Engineer: How does a binder hold on to a surface where nonpolar strands lie beside loops carrying both positive and negative charges? That is the problem posed by this site on the bacterial protein ApaG.

The target sequence is: MTRAGARRRRPPGDAPYEAETEGFVVRVRPTYLPDQSEPDQHRFVWGYSVEIENRSEGAAQLISRHWIITDAAGRVEEVKGPGVVGEQPTIQPGETYAYASGCPLSTRSGLMMGSYEMISDAGEAFEITIPAFSLDLPEARRVVN

The starting minibinder, 90 residues long, is: GYYEAKRVEPNAKLVVKVKIVGENKAELDIERVEPKEDGSPRVGRRKADIPTKVAIRFLEDMAEENRDDEEMREGLERIIRILREELAKQ

Modelled complex:
Amino acid sequence: MTRAGARRRRPPGDAPYEAETEGFVVRVRPTYLPDQSEPDQHRFVWGYSVEIENRSEGAAQLISRHWIITDAAGRVEEVKGPGVVGEQPTIQPGETYAYASGCPLSTRSGLMMGSYEMISDAGEAFEITIPAFSLDLPEARRVVN
Amino acid sequence: GYYEAKRVEPNAKLVVKVKIVGENKAELDIERVEPKEDGSPRVGRRKADIPTKVAIRFLEDMAEENRDDEEMREGLERIIRILREELAKQ
């Protein structure tokens, strides 16, 4: 039997960063990607997985994302755009939508946060919070100077 | 009141302000000003409430990035100590 699907519930024991807004729970798990990073060239890349769980009683469509990214030099970058990973999913009550993306920085760490703009099935716009999370090097990957 | 670390130069600044707003919640306000090529300022500022534990990790990383700026580094380390003391009160 072949199972196709990226929507499964994770056990609570590997706690991600989490925030809840209007019955929507956003969970984020960042991971440093050494194979995509070039520290000697000041390039550090993280992947992050996102889960959006609809615990409300109504469906809503994700319309746009707004990311605020701060690197360790204090540089702030704002990314706004339609959807996520080329999709504007409608998330039904009880459903969890999941996706993954990446964030390159020129510093060894950073901070990400933001929001998604949603439209309910009644046509009402509302915003859900992306929890703030740090982008860190794993301790074994720190560069010795 | 807030706690502050800053670097101010004639045409540039980086100001980090932190206010404790809850048990595991800190308001992080970062302002960066740098000159554009035409001489006008480029201003970036973000203020948000974040978990104190997340703020500490980020500020530790920022202090390391600014290790060659003694005043900025010491200001950030002072903020980190205050936030750690606040968490220890849980």
């Amino acid at each position: 039997m072949t199972r196709a699907g990226a929507r499964r519930r994770r056990p609570p024991g590997d706690a991600p960063y989490e925030a809840e807004t209007e019955g929507f729970v956003v969970r984020v798990r960042p991971t440093y990607l050494p194979d995509q990073s070039e520290p000697d060239q000041h390039r550090f890349v993280w992947g992050y997985s996102v889960e959006i769980e609809n615990r409300s009683e109504g469906a809503a469509q994700l319309i746009s994302r707004h990311w605020i990214i701060t690197d360790a030099a204090g540089r702030v970058e704002e990314v706004k755009g339609p959807g996520v990973v080329g999709e504007q999913p409608t998330i039904q009550p009880g459903e969890t939508y999941a996706y993954a993306s990446g964030c390159p920085l020129s510093t060894r760490s950073g901070l990400m946060m933001g929001s998604y703009e949603m439209i309910s099935d009644a046509g009402e716009a509302f915003e859900i919070t992306i929890p703030a999370f740090s982008l860190d090097l794993p301790e074994a990957r720190r560069v010795v100077n | 009141g807030y706690y502050e670390a800053k670097r101010v130069e004639p045409n540039a600044k980086l100001v980090v302000k932190v206010k404790i707003v809850g048990e595991n919640k800190a308001e992080l306000d970062i302002e960066r000003v740098e000159p554009k090529e035409d001489g006008s300022p480029r201003v970036g500022r973000r203020k948000a409430d974040i978990p104190t534990k997340v703020a500490i990790r980020f500020l530790e990383d920022m202090a390391e990035e600014n290790r060659d700026d003694e005043e900025m580094r010491e200001g950030l380390e002072r903020i980190i100590r205050i936030l750690r003391e606040e968490l220890a009160k849980q």

Analyst: Binder strand 4 lies against the target's strands, while helix 1 reaches across to the neighboring loops. Every structure and outcome here is computed from a predicted interface, and none is measured.

Engineer: With the start as the running best, what does E65->Q in the binder's helix 1 do?

Analyst: Computed binding stays about the same. Glutamine rests against target A72, A73 and T107 just as glutamate does, suggesting that the negative charge is dispensable. E65 stays.

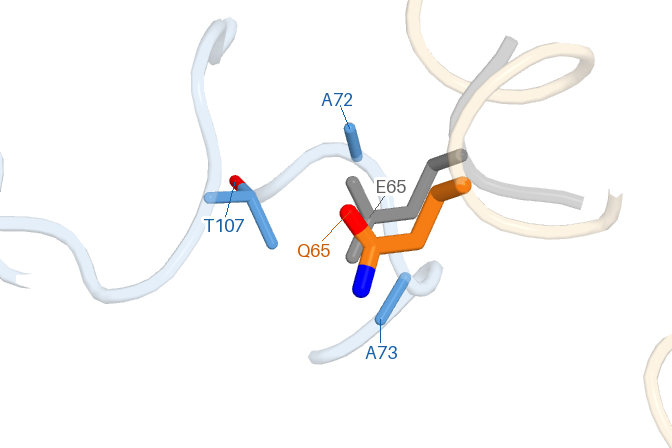
E65->Q beside target A72, A73 and T107, with the old side chain gray, the new one orange and target residues blue. Dashes in these pictures mark polar contacts in a single prediction; the text follows the consensus of the predictions, so the two can differ.

Engineer: And F58->Y, in the same helix?

Analyst: It comes out level in the prediction. Both rings sit against target T70, D71, A72, G110 and L111. Tyrosine adds a hydrogen bond to the D71 backbone, which may only repay the cost of taking its hydroxyl out of water. F58 is kept.

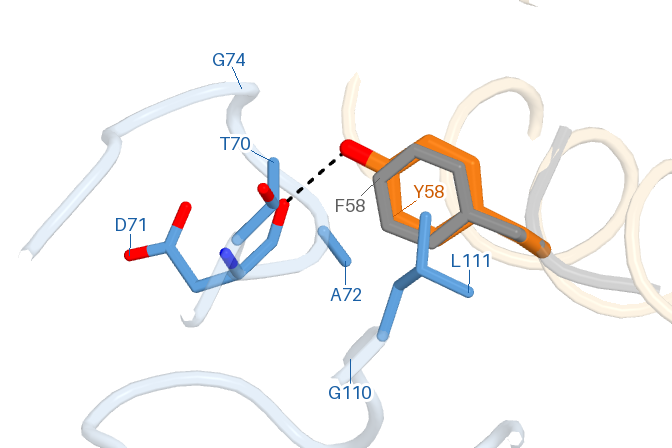
F58->Y with target T70, D71, A72, G74, G110 and L111.

Engineer: What about I30->R, in binder strand 3?

Analyst: It is predicted to impair binding severely. Isoleucine only grazes target T70 and G74, yet with arginine the binder cannot be placed reliably. A long, charged side chain may not fit here, though there are no dependable new contacts to confirm that.

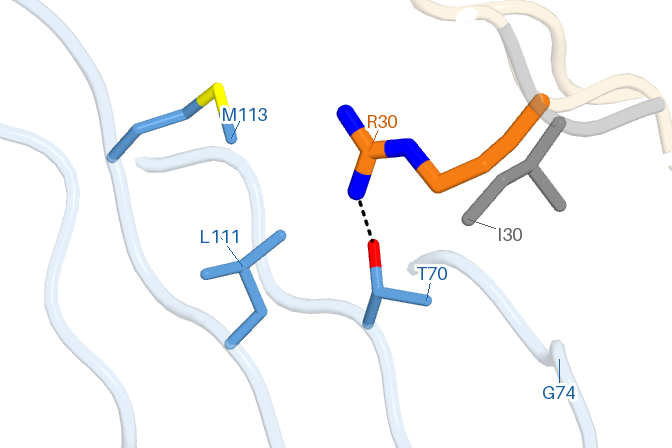
I30->R with target T70, G74, L111 and M113.

Engineer: How does V54->K in helix 1 fare?

Analyst: Computed binding goes up, and this design becomes the running best. Valine's packing against target Y17 and F133 gives way to a salt bridge from lysine to target D136. Binder R57 also gains contact with D136, a hydrogen bond to the target's L137 backbone and a salt bridge to its E139. Binder F58 loses touch with target T70, but binder D61 no longer sits near the like charge of D136. Better charge pairing along this acidic loop probably outweighs the lost packing.

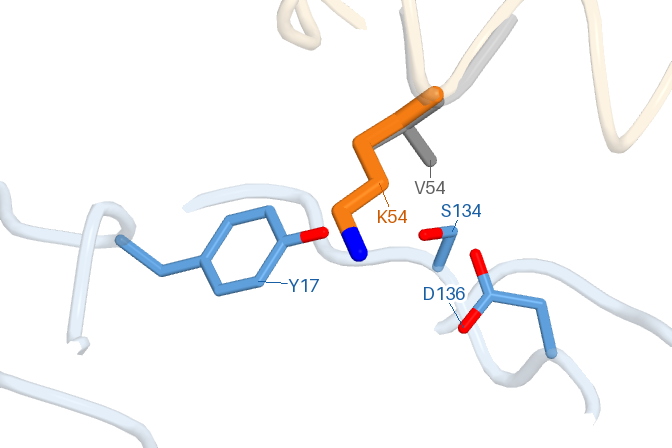
V54->K with target Y17, S134 and D136, the old binder laid onto the new pose.

Engineer: With K54 in place, what does F58->W do?

Analyst: That design comes out behind in the prediction. Tryptophan keeps phenylalanine's contacts with target S109, G110 and L111 but loses D71 and A72. The larger ring seems unable to settle against both stretches at once.

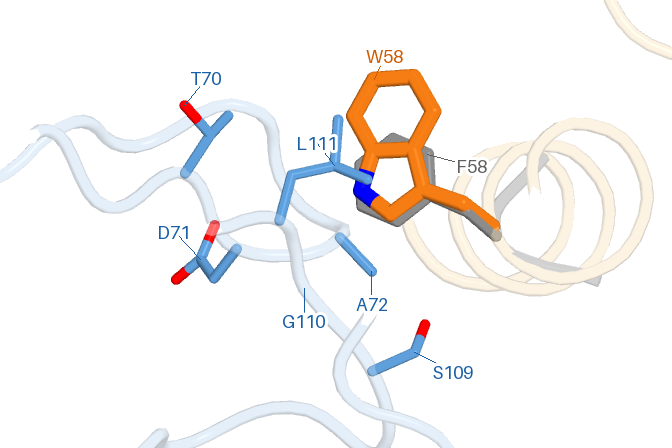
F58->W with target T70, D71, A72, S109, G110 and L111.

Engineer: And E60->R, further along the helix?

Analyst: Predicted binding hardly moves. Glutamate's salt bridge to target R142 disappears, and arginine finds no lasting partner. Binder D61 loses its bridge to R142 too, while binder R57 is no longer against that like charge, so the effects may offset each other. E60 stays.

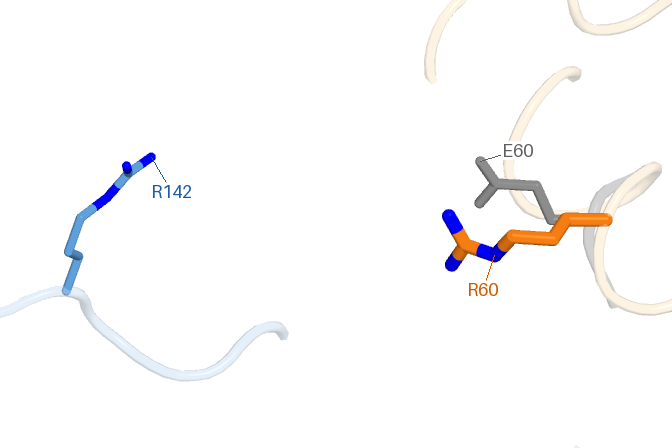
E60->R with target R142.

Engineer: What happens with E65->D?

Analyst: Computed binding goes down. Aspartate touches target A72 but no longer A73 or T107, and binder R57 loses a salt bridge to target D136. Since glutamine is tolerated, reach appears to matter more than keeping the charge.

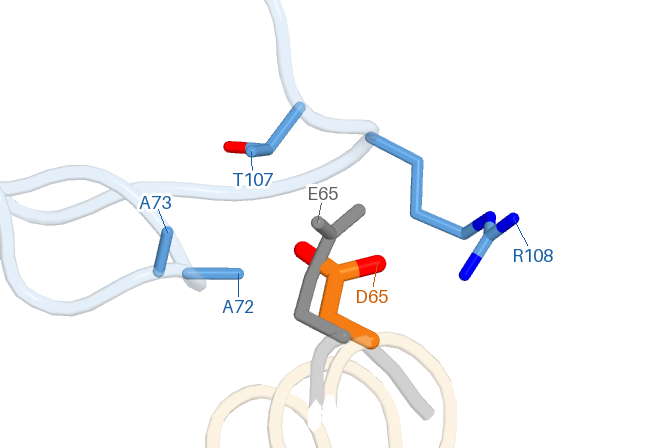
E65->D with target A72, A73, T107 and R108.

Engineer: What about the next helix position, N66->H?

Analyst: The prediction is essentially a tie. Asparagine only brushes target A72, whereas histidine lies against A73 and hydrogen bonds to its backbone. Binder L14 gains contact with target G74, and binder R57 loses its packing against target D136. The new contacts bring no clear net gain, so N66 stays.

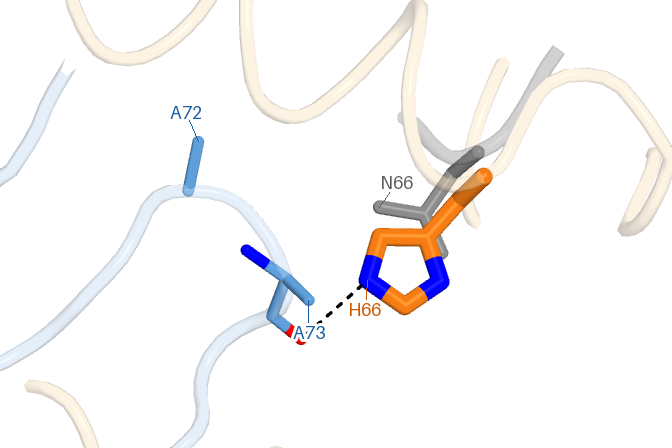
N66->H with target A72 and A73.

Engineer: How does I30->N in strand 3 compare?

Analyst: It is predicted to diminish binding. Isoleucine lightly touches target T70 and L111, asparagine only T70, and binder R57 loses its salt bridges to target D136 and E139. Taken with the arginine result, this suggests that a nonpolar residue here helps seat the binder.

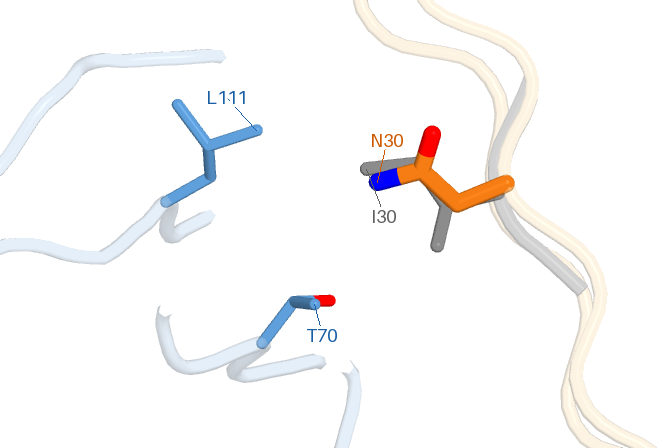
I30->N with target T70 and L111.

Engineer: What if the charge at binder position 65 is reversed, with E65->K?

Analyst: Predicted binding falls. Lysine keeps the contacts with target A72, A73 and T107, and binder L14 picks up target G74. However, binder D61 loses its packing against target R108 and its salt bridge to R142. A positive charge may be unwelcome near those arginines, where a neutral amide is acceptable.

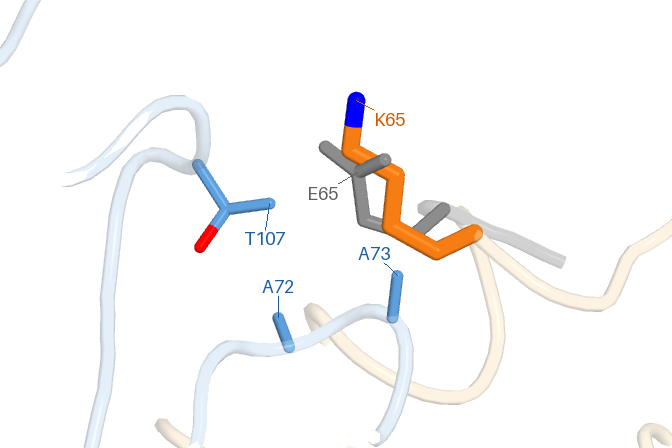
E65->K with target A72, A73 and T107.

Engineer: On binder strand 4, what does D49->W do?

Analyst: Computed binding is much the same. Either side chain only skims target A132, so the large ring adds little, although binder L14 gains contact with target G74. The mutation is not kept.

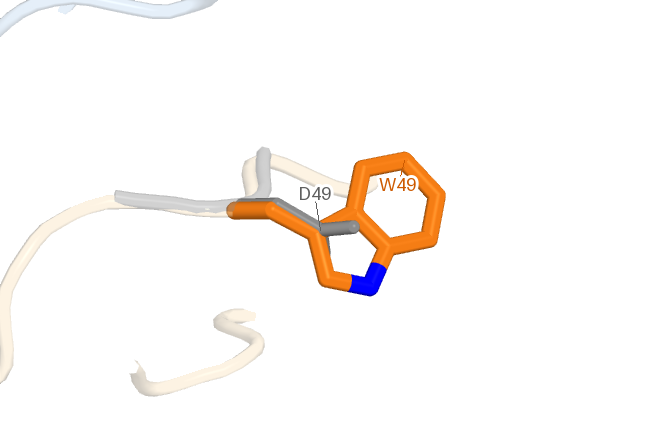
Close-up of D49->W on the binder.

Engineer: And D49->T?

Analyst: This one is predicted to improve binding, and T49 joins K54 in the running best. Threonine skims target A132 as aspartate does, and binder R57 loses its packing against target D136, so the contacts don't explain the gain. Threonine's general preference for strands might contribute.

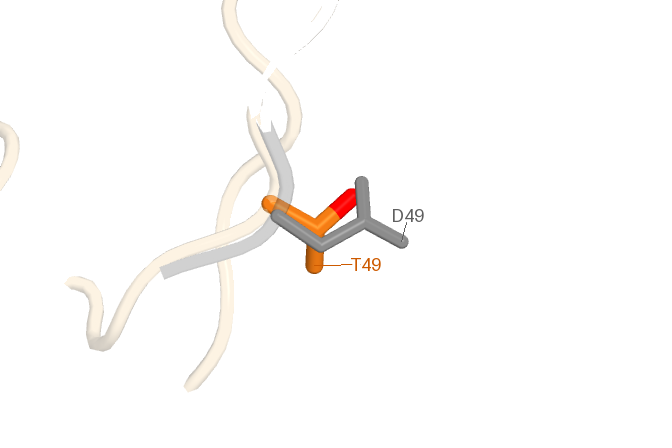
Close-up of D49->T on the binder.

Engineer: On that background, how does E60->Q in the helix do?

Analyst: It makes no real difference to predicted binding. The salt bridge to target R142 goes, and glutamine makes no stable contact in its place. That bridge again looks expendable, though E60 stays.

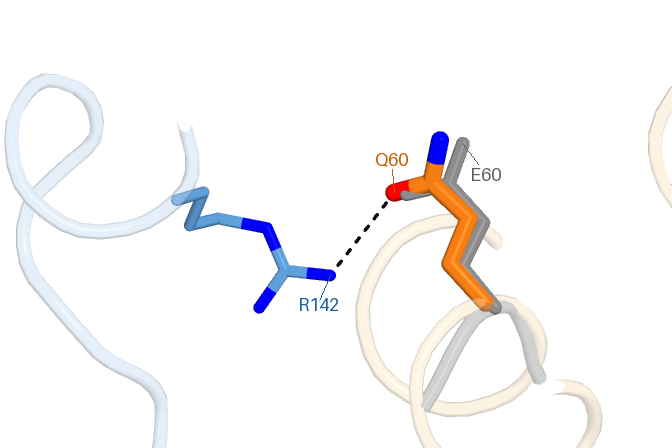
E60->Q with target R142.

Engineer: What about R46->M, in strand 4?

Analyst: It is predicted to boost binding, and M46 is carried forward. Arginine lies against target I68, T70, V76 and M113. Methionine gives up V76 but keeps the rest and adds I69, L111 and M112. Binder L14 and I30 also settle against target G74 and T70, respectively, while binder R57 loses its salt bridge to target E139 and its contact with the like-charged R142. A flexible, uncharged side chain probably suits this largely nonpolar patch because it covers the strands without burying a charge.

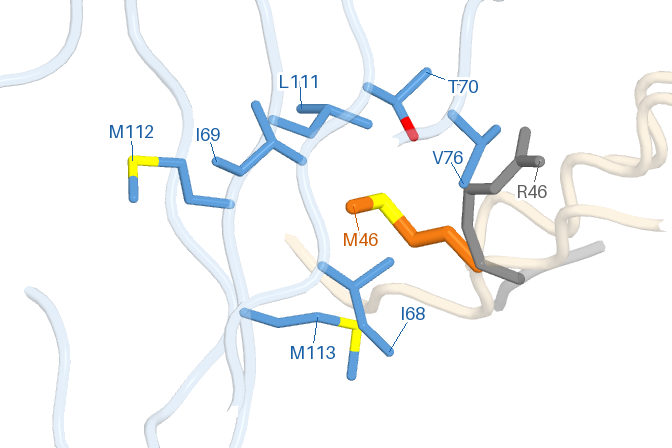
R46->M with target I68, I69, T70, V76, L111, M112 and M113.

Engineer: What does M62->I do in helix 1?

Analyst: Computed binding holds steady. Both residues rest on target A72. The contacts of binder L14 with target G74, I30 with target T70 and M46 with target M112 drop away without evident cost. M62 remains.

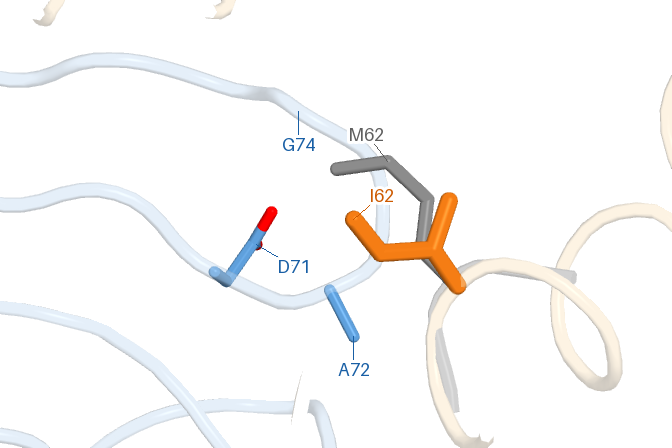
M62->I with target D71, A72 and G74.

Engineer: And R42->K, in strand 4?

Analyst: The two designs are about even in the prediction. Neither side chain makes lasting contact with the target, and the charge is preserved. R42 stays.

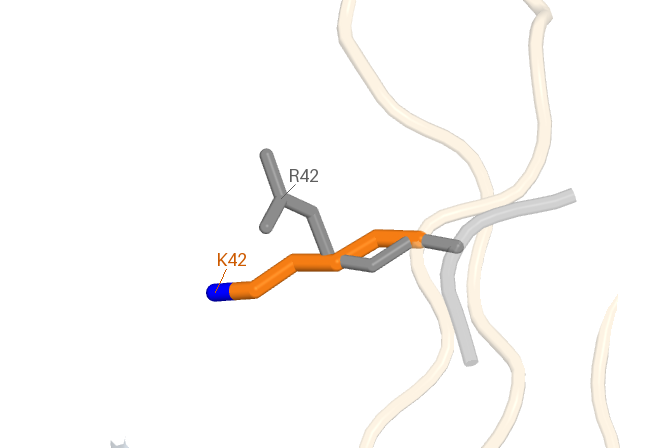
Close-up of R42->K on the binder.

Engineer: How about D61->E, in the helix?

Analyst: Predicted binding is effectively unchanged. Both acids pack against target R108 and form a salt bridge with it. Aspartate's hydrogen bond to target S109 becomes a packing contact, and binder R57 regains its bridge to target E139. D61 is retained.

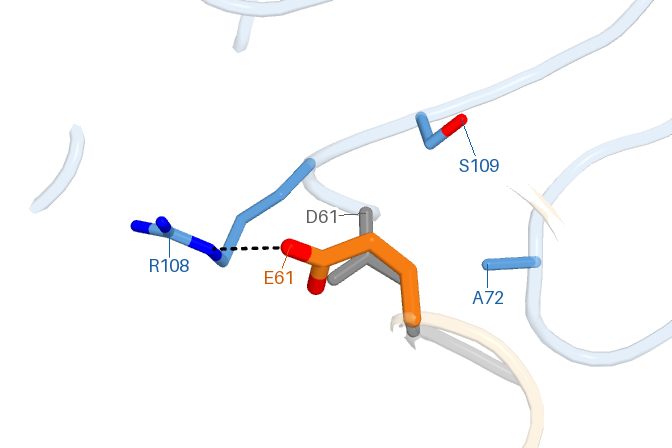
D61->E with target A72, R108 and S109.

Engineer: What does T49->I in strand 4 give?

Analyst: It roughly matches the running best in computed binding. Both residues graze target A132, although binder R32 loses its hydrogen bond to the target's A73 backbone. Isoleucine is beta-branched like threonine, which fits the idea of supporting the strand. T49 stays.

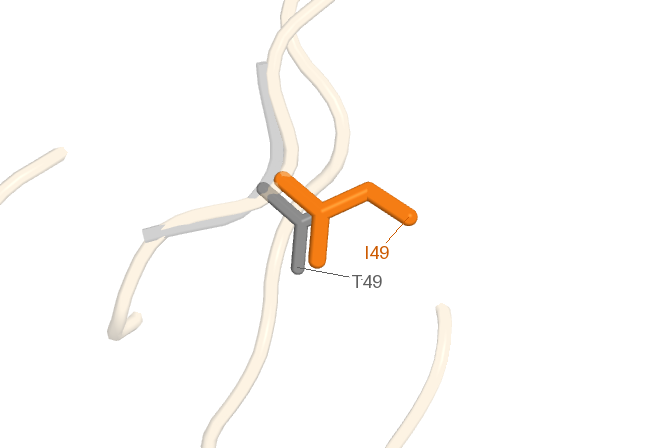
Close-up of T49->I on the binder.

Engineer: And D61->S?

Analyst: The prediction shows no appreciable change. Serine gives up the salt bridge to target R108 and the hydrogen bond to S109, and merely brushes A72 and S109. Binder L14 leaves target G74, while binder R57 regains its bridge to target E139, which may compensate. D61 stays.

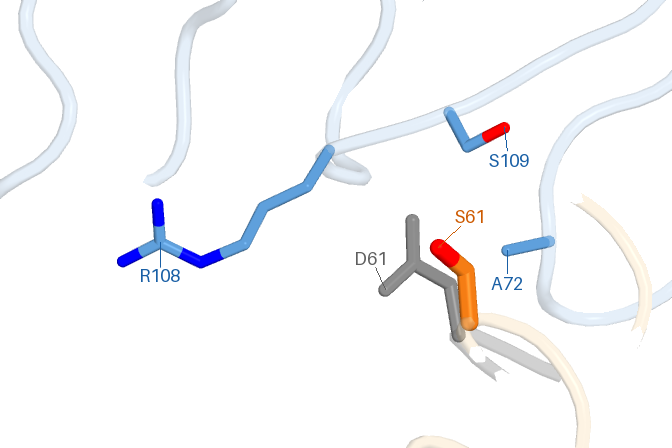
D61->S with target A72, R108 and S109.

Engineer: Which design ranks best overall?

Analyst: R46->M/D49->T/V54->K, which comes out far ahead of the start in the prediction and has a confidently modelled interface.

Its sequence is: GYYEAKRVEPNAKLVVKVKIVGENKAELDIERVEPKEDGSPRVGRMKATIPTKKAIRFLEDMAEENRDDEEMREGLERIIRILREELAKQ

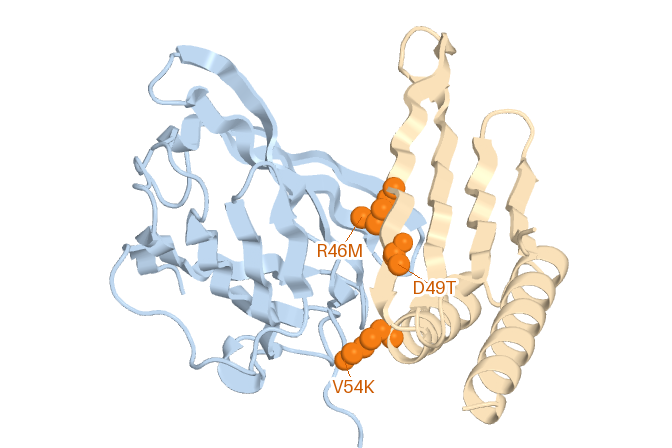
The whole final complex, with the target pale blue, the binder pale orange and the side chains that differ from the start as orange spheres.

Engineer: So what does this target want from a binder?

Analyst: The predictions favor a flexible nonpolar side chain at binder position 46, over target I68, L111 and M113, and a positive one at 54, working with binder R57 along the acidic loop around target D136. They favor phenylalanine or tyrosine at 58, isoleucine at 30, and glutamate or glutamine at 65. Threonine or isoleucine suits 49, perhaps through the binder's own strand. Binder positions 60 and 61 tolerate losing their salt bridges.

The choices predicted to weaken binding are tryptophan at 58, a shortened or positive side chain at 65, and a polar or charged residue at 30, above all arginine.